# Shaping a minibinder for an Asgard JAB1/MPN/MOV34 protein

The surface this binder covers runs along a helix, with greasy side chains amid charged ones, and onto neighbouring strands and loops. It belongs to a JAB1/MPN/MOV34 metalloenzyme domain-containing protein from the Asgard group. All structures and outcomes here are computed, not measured.

Target sequence: MGKIKELRIKQSDVDKLLDWVDENAPIEACALLIGTIKRNIAYVDEVVLTPNVKPSSAEFKIDEELLGKIYLDAIENNKTVVGIFHSHPIGSYPSSIDIAYMEYNSHAVWLIRGHPRTEPMRGYQWVADEIVEVKLTITS

Starting binder, 70 residues: RSKGYYKQVKPDPNNQDAAALQMLGEFAIMRKKKGKPLSPELEKMMRRVLGEFGVDSIDEFVEQYDKLRR

The predicted pose of the binder on its target:
């Protein structure tokens, strides 16, 4: 599986994600990042805010009909899901539940927001049975 | 485009097409394992998208993808 070296996301899209976290807290917020992949760099073009249909502080789930429509619409527009975003109450490292899903979603960057006062947003990818941190670049 | 094709069409470890095929294959397998086939809307969309990859059969795509990911 190919390593994504870097994910690039606009500050305005980061702001949308952080507002979404605030709206959902203490429930994990989730969203999908739509864009393109070129030369091992993921470019986020759009954030799709998704309801968490398994409301919990420990996991998230996106409605499967909605998920399929987002996937297929992105591909039809010559894009893909480059990232899967969710929040934790604390810790930006993937949980054991997250890790169980990452192997089957290894082409995407898992973007995780931990505690807003103590932790930065971090990105991870499943690569060759390892969790590897992805460089996150916030652009204007 | 090859009909019924499930290989990397443009082989690249970080290729966008490879990511798309993984997402579609894993999604369809998940629905099948739960005994919940694609809705008519999703089936129509998936057939259209897979047609752009030269694939005419969702079932053949899923079976070939499932073999390769094991």
């Amino acid at each position: 599986m190919g390593k994504i070296k870097e994910l690039r996301i606009k500050q305005s899209d980061v702001d949308k994600l952080l507002d979404w976290v605030d709206e959902n807290a203490p429930i994990e917020a989730c969203a999908l990042l739509i864009g393109t992949i070129k030369r091992n760099i993921a470019y986020v073009d759009e954030v799709v805010l998704t309801p968490n249909v398994k409301p919990s502080s420990a996991e998230f789930k996106i409605d499967e009909e909605l998920l399929g429509k987002i996937y297929l619409d992105a591909i039809e527009n010559n894009k893909t899901v480059v990232g899967i975003f969710h929040s934790h109450p604390i810790g930006s490292y993937p949980s054991s539940i997250d890790i169980a899903y990452m192997e089957y979603n290894s082409h995407a960057v898992w973007l995780i927001r931990g505690h807003p006062r103590t932790e930065p947003m971090r990105g991870y990818q499943w690569v060759a049975d390892e969790i590897v941190e992805v460089k996150l670049t916030i652009t204007s | 485009r090859s009909k019924g094709y499930y290989k990397q069409v443009k082989p690249d470890p970080n290729n966008q097409d490879a990511a798309a095929l993984q997402m579609l294959g894993e999604f369809a397998i998940m629905r099948k394992k739960k005994g919940k086939p694609l809705s008519p809307e999703l089936e129509k969309m998936m057939r259209r998208v897979l047609g752009e990859f030269g694939v005419d059969s969702i079932d053949e795509f899923v079976e070939q993808y499932d073999k390769l990911r094991r």

Mutations are always in the binder. Each mutant is built from, and compared with, the best design so far: the incumbent.

1. Q: Do glutamine in place of Glu26 and alanine in place of Glu52 push affinity up or down? A: Down, by prediction. Gln26, on the first helix, gains hydrogen bonds to target Ser106 and His107, but binder Gln22 loses its bonds to their backbone, so the trade may be poor. Ala52 removes a negative charge near target Glu76, evidently without rescuing the pair.

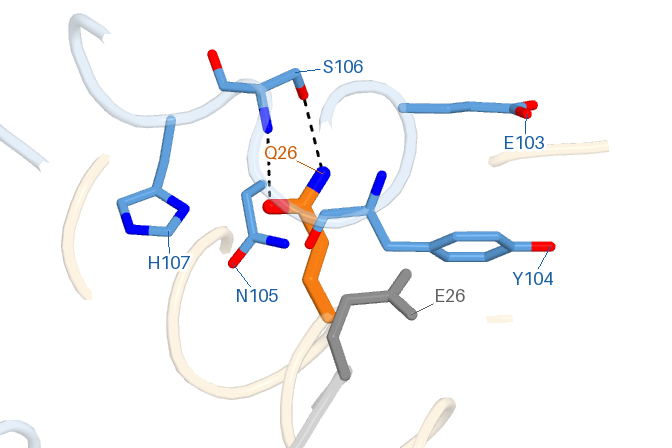
Glutamine in place of Glu26 near target Tyr104, Ser106 and His107, with the old side chain gray, the new orange and the target blue. Only one of the repeated predictions is pictured each time, with dashes for its possible hydrogen bonds; some don't hold up in repeat predictions, and the text doesn't count them.

2. Q: What is expected from methionine in place of Phe27 and leucine in place of Phe53? A: Binding is likely much impaired, and the model cannot place the mutant reliably. Phe27 lies against target Glu64, Leu67, Gly68 and Tyr71, while Phe53 covers target Ile75. Flat rings may fill these spots better than aliphatic chains.

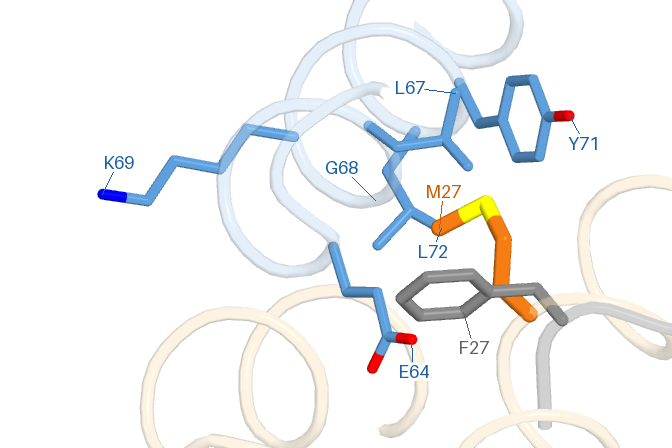
Methionine in place of Phe27, laid onto the earlier pose beside target Leu67, Gly68 and Tyr71.

3. Q: What do glutamate in place of Gln22 and tyrosine in place of Phe27 do to binding? A: They enhance it in the model, making this the incumbent. Tyr27 keeps the ring contacts and adds a hydrogen bond to the backbone of target Glu64. Glu22 gives up the backbone bonds, keeps a bond to target Ser106 and reaches target Met1. Either mutation could be responsible.

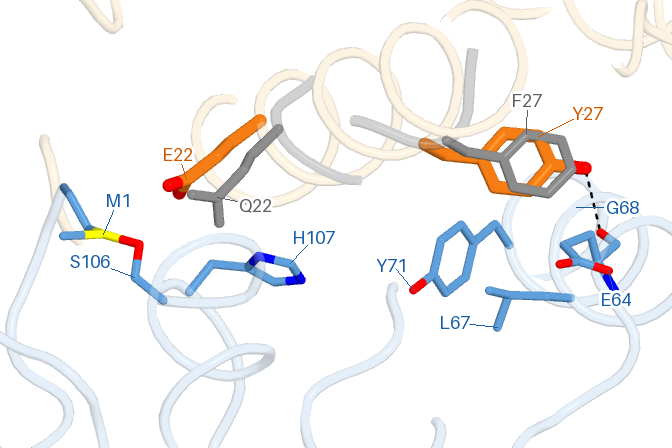
Tyrosine in place of Phe27 and glutamate in place of Gln22, with target Met1, Glu64, Tyr71 and Ser106.

4. Q: Do proline in place of Glu22 and arginine in place of Lys36 strengthen or weaken the complex? A: They are predicted to weaken it greatly, leaving its arrangement uncertain. Proline cannot make the bond to target Ser106 and probably disturbs the first helix. Arginine retains the charge that loop residue Lys36 offers target Glu64, so it is the lesser suspect.

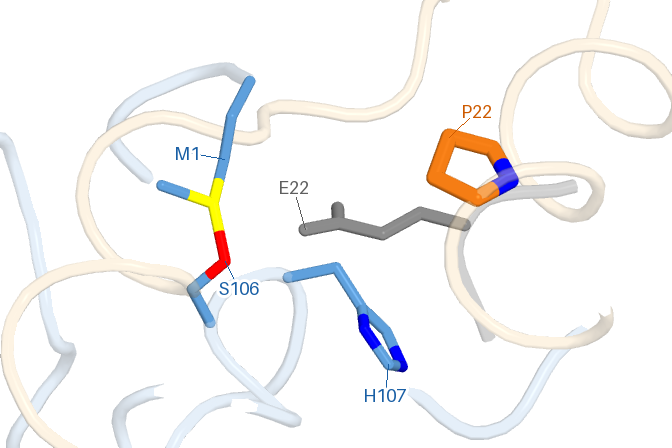
Proline in place of Glu22, laid onto the earlier pose near target Met1, Ser106 and His107.

5. Q: Would phenylalanine in place of Arg48 and threonine in place of Arg69 be a step backward? A: Yes, modelled binding worsens sharply, with no dependable placement. Arg48, on the second helix, forms a salt bridge with target Glu76 that phenylalanine cannot supply. Arg69, on the third, only grazes target Tyr104.

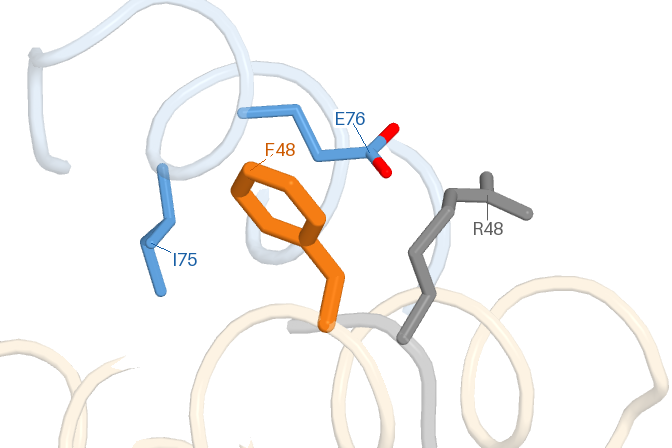
Phenylalanine in place of Arg48, laid onto the earlier pose by target Ile75 and Glu76.

6. Q: Do proline in place of Glu22 and lysine in place of Arg48 strengthen, weaken or preserve binding? A: They weaken it greatly, by this estimate, and no trustworthy complex emerges. Lysine could in principle still pair with target Glu76, so suspicion again falls on the helix-breaking proline.

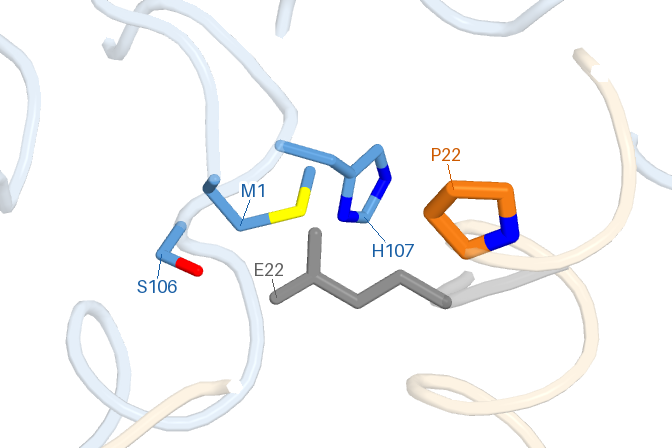
Proline in place of Glu22, with target Met1, Ser106 and His107.

7. Q: Which way do isoleucine in place of Glu22 and alanine in place of Met30 move affinity? A: Far down, the calculation suggests, without settling on a pose. Isoleucine cannot hydrogen-bond through its side chain to target Ser106, and alanine is probably too short to reach target Glu64 as Met30 does.

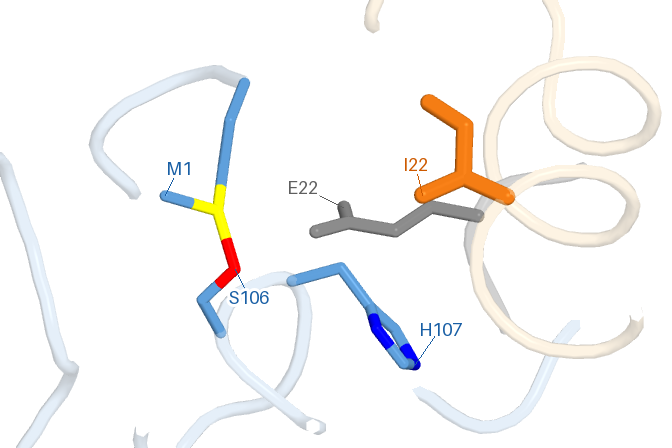
Isoleucine in place of Glu22, laid onto the earlier pose near target Met1, Ser106 and His107.

8. Q: What is the expected outcome of lysine in place of Gln16 and phenylalanine in place of Ser39? A: Likely much impaired binding. Gln16, on the first helix, bonds to the backbone of target Ile37 and Asn78 and nestles among target Thr36, Lys79 and Thr80. Lysine keeps only Asn78. Phe39 swaps a loop hydrogen bond to target Glu65 for contact with target Gly68 and Lys69, and the binder shifts.

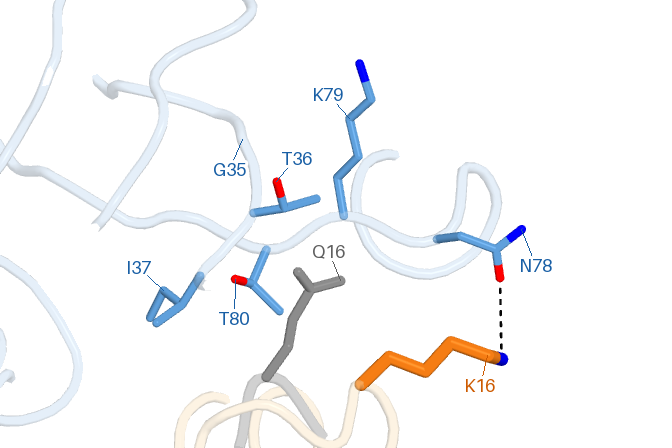
Lysine in place of Gln16, with target Ile37, Asn78 and Thr80.

9. Q: How do proline in place of Gln16 and lysine in place of Glu22 affect binding? A: They impair it severely in the prediction, which finds no convincing fit. Proline lacks the amide that grips the target backbone, and lysine reverses the charge beside target Ser106.

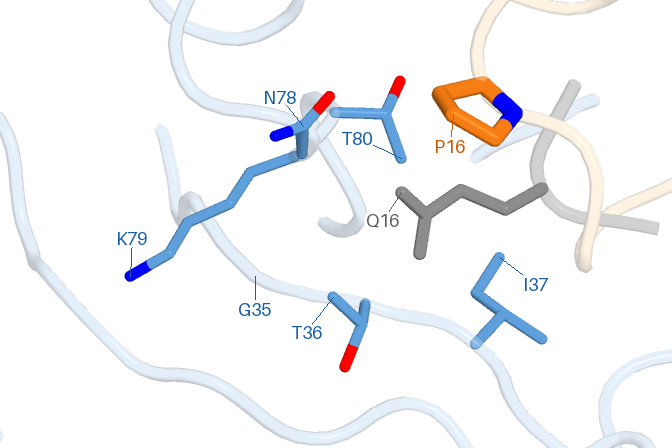
Proline in place of Gln16, with target Ile37, Asn78 and Thr80.

10. Q: Is the complex stronger or weaker with glutamine in place of Pro13 and tryptophan in place of Glu41? A: Much weaker, as computed, and its geometry is unresolved. Pro13 touches target Met1 from a loop, while Glu41 just brushes target Lys69. Such light contacts do not explain so large a drop.

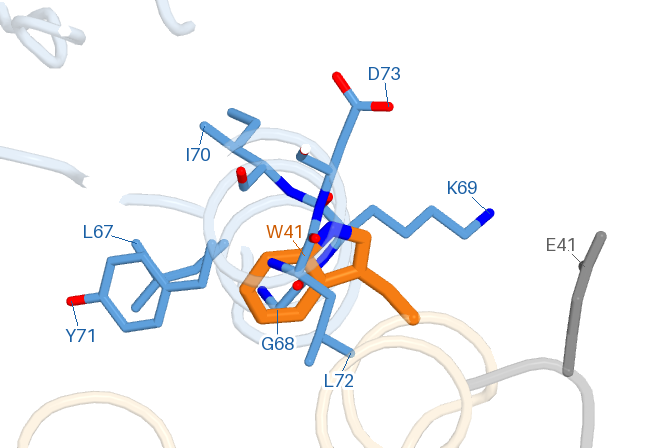
Tryptophan in place of Glu41, laid onto the earlier pose near target Gly68, Lys69 and Leu72.

11. Q: Would leucine in place of Ala19 and proline in place of Glu22 set the binder back? A: Yes, predicted binding falls steeply, and the pose is unreliable. Ala19 rests against target His107, where leucine might be crowded, but the accompanying proline prevents any verdict on it.

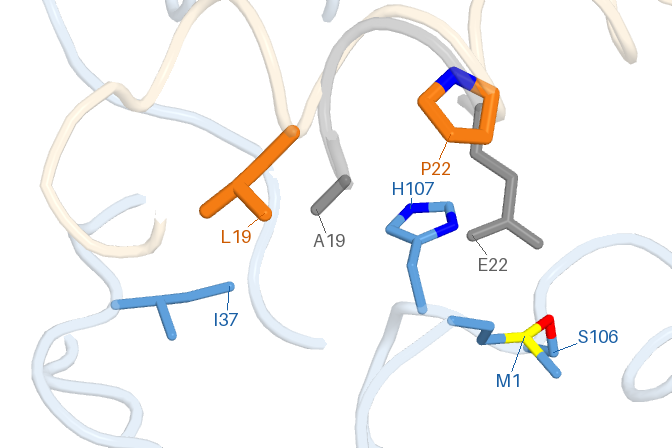
Leucine in place of Ala19 and proline in place of Glu22, laid onto the earlier pose by target Met1, Ile37 and His107.

12. Q: What is the best estimate for tyrosine in place of Leu42 and threonine in place of Val49? A: Greatly weakened binding, by this estimate. On the second helix, Tyr42 gains target Leu72 but loses Glu65 and Lys69. Thr49 keeps target Ile75 but loses Leu72 and Glu76. Binder Leu24 also leaves target Leu72, suggesting that bulk and polarity spoil a snug hydrophobic fit.

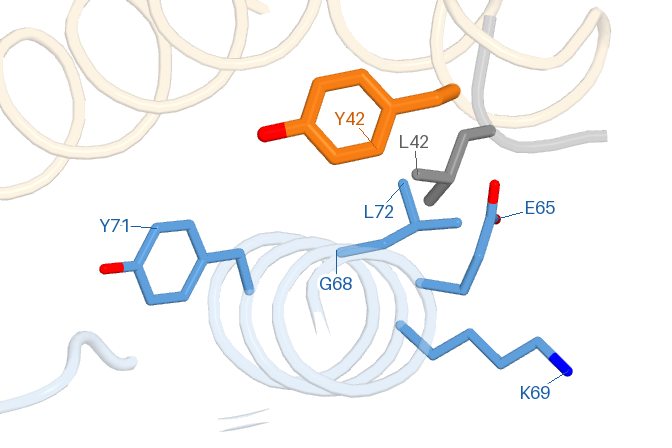
Tyrosine in place of Leu42, with target Gly68, Lys69 and Leu72.

13. Q: Do arginine in place of Gln16 and lysine in place of Glu22 raise or lower affinity? A: They lower it considerably in the model, and the binder moves. Arg16 merely touches target Asn78, and Lys22 leans on target His107. The hydrogen bonds from both positions vanish, a plausible cause.

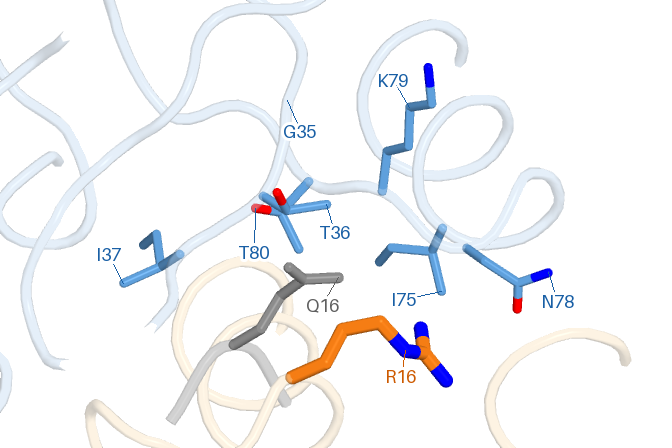
Arginine in place of Gln16, with target Ile37, Asn78 and Thr80.

14. Q: What should we expect from phenylalanine in place of Tyr27 and methionine in place of Arg31? A: Likely impaired binding. The ring stays against the target helix but loses its bond to the Glu64 backbone. Met31 still touches target Glu64 but cannot form arginine's salt bridge with target Glu65. This acidic patch seems to prefer polar partners.

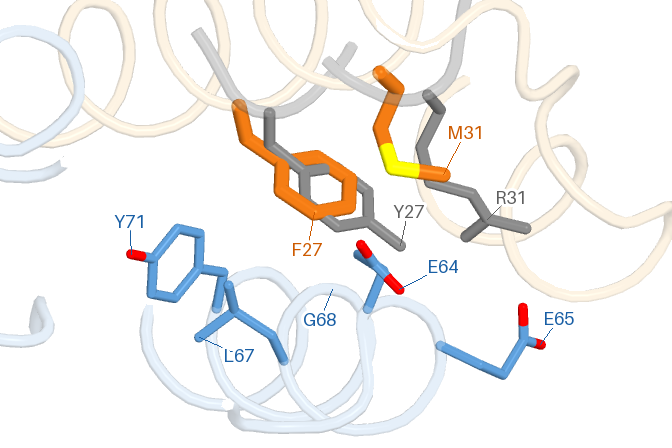
Phenylalanine in place of Tyr27 and methionine in place of Arg31, with target Glu64, Glu65 and Tyr71.

15. Q: What do tyrosine in place of Arg48 and glutamate in place of Arg69 do to binding? A: They are predicted to impair it badly, with no credible docking. As in mutant 5, an aromatic ring replaces the charged partner of target Glu76, though Arg69 again changes too and may share the blame.

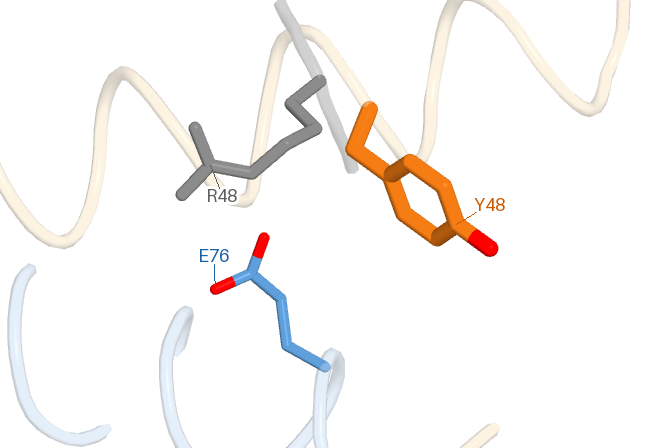
Tyrosine in place of Arg48, laid onto the earlier pose beside target Glu76.

16. Q: Do leucine in place of Gln16 and tyrosine in place of Glu22 tighten or loosen the complex? A: They loosen it greatly, as modelled. Leu16 still contacts target Asn78, Lys79 and Thr80, and Tyr22 still meets target Met1, but neither makes a hydrogen bond. Filling the space appears insufficient.

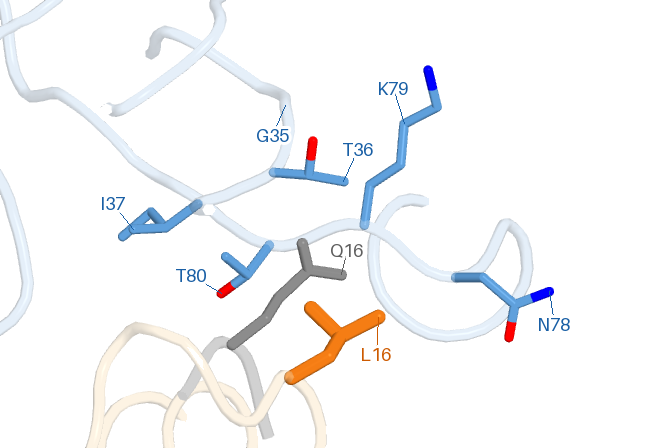
Leucine in place of Gln16, with target Asn78, Lys79 and Thr80.

17. Q: Would valine in place of Ala19 and lysine in place of Pro37 be a step backward? A: No, a predicted step forward, and the new incumbent. Val19 trades target His107 for Ile37 and Thr80, which plausibly suit a small, branched hydrophobe. Binder Asn14 gains a bond to the backbone of target Arg39, while Gln16 loses its bond to target Ile37. Neither loop residue at binder position 37 contacts the target steadily, so valine is the likelier contributor, though never tested alone.

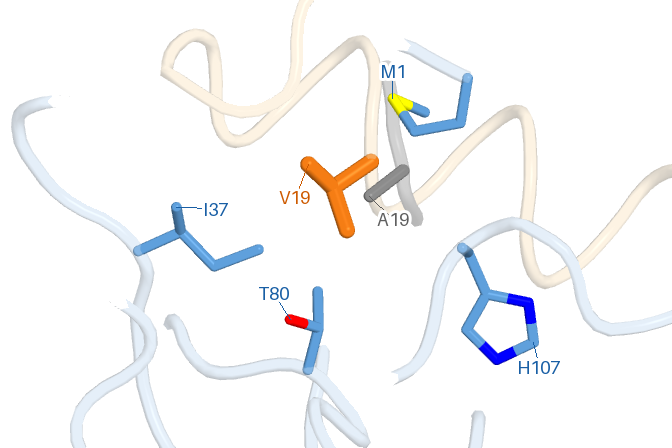
Valine in place of Ala19, with target Ile37, Thr80 and His107.

18. Q: Do glutamine in place of Met23 and phenylalanine in place of Tyr27 strengthen, weaken or preserve binding? A: They weaken it, by this estimate. Gln23 bonds to the backbone of target Val81 but loses methionine's hydrophobic contact with target Tyr71 and Ile75. Phe27 again forfeits the bond to target Glu64, and binder Arg31 loses its salt bridge with target Glu65.

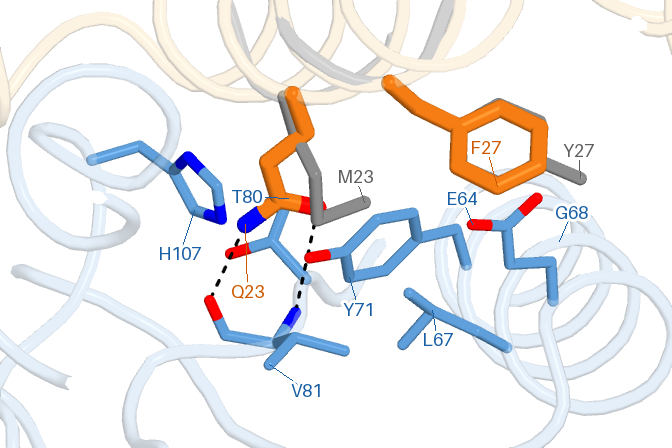
Glutamine in place of Met23 and phenylalanine in place of Tyr27, with target Glu64, Tyr71 and Val81.

The best design is mutant 17, carrying Val19, Glu22, Tyr27 and Lys37. It is predicted to bind far better than the start, with a confidently modelled interface.

Final binder: RSKGYYKQVKPDPNNQDAVALEMLGEYAIMRKKKGKKLSPELEKMMRRVLGEFGVDSIDEFVEQYDKLRR

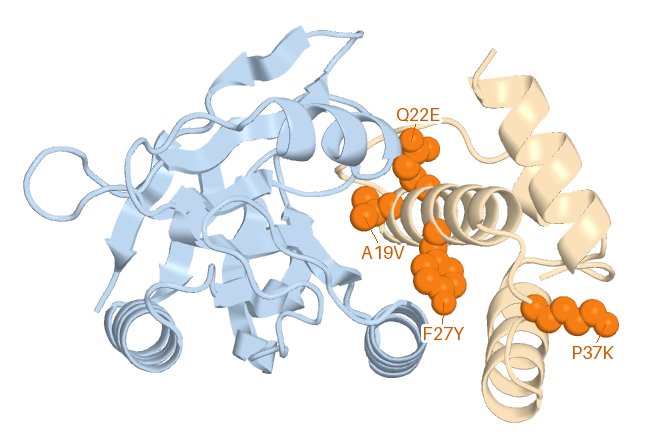
The final complex, with the target pale blue, the binder pale orange and side chains that differ from the start as orange spheres.

So what does this target want? The predictions favor a hydrophobic centre, with binder Met23, Leu24, Leu42, Val49 and Phe53 covering target Gly68, Tyr71, Leu72 and Ile75. They favor valine at binder position 19 and an aromatic ring at 27, preferably tyrosine, which can also bond to the target backbone.

Around that centre, they favor specific polar partners: binder Gln16 for target Asn78, Glu22 and Glu26 for target Ser106, Arg31 for target Glu64 and Glu65, and Arg48 for target Glu76. They disfavor proline in the first helix, basic or greasy residues at binder positions 16 and 22, and polar replacements at 23 and 49. Because the mutations always come in pairs, each single-position preference remains an inference.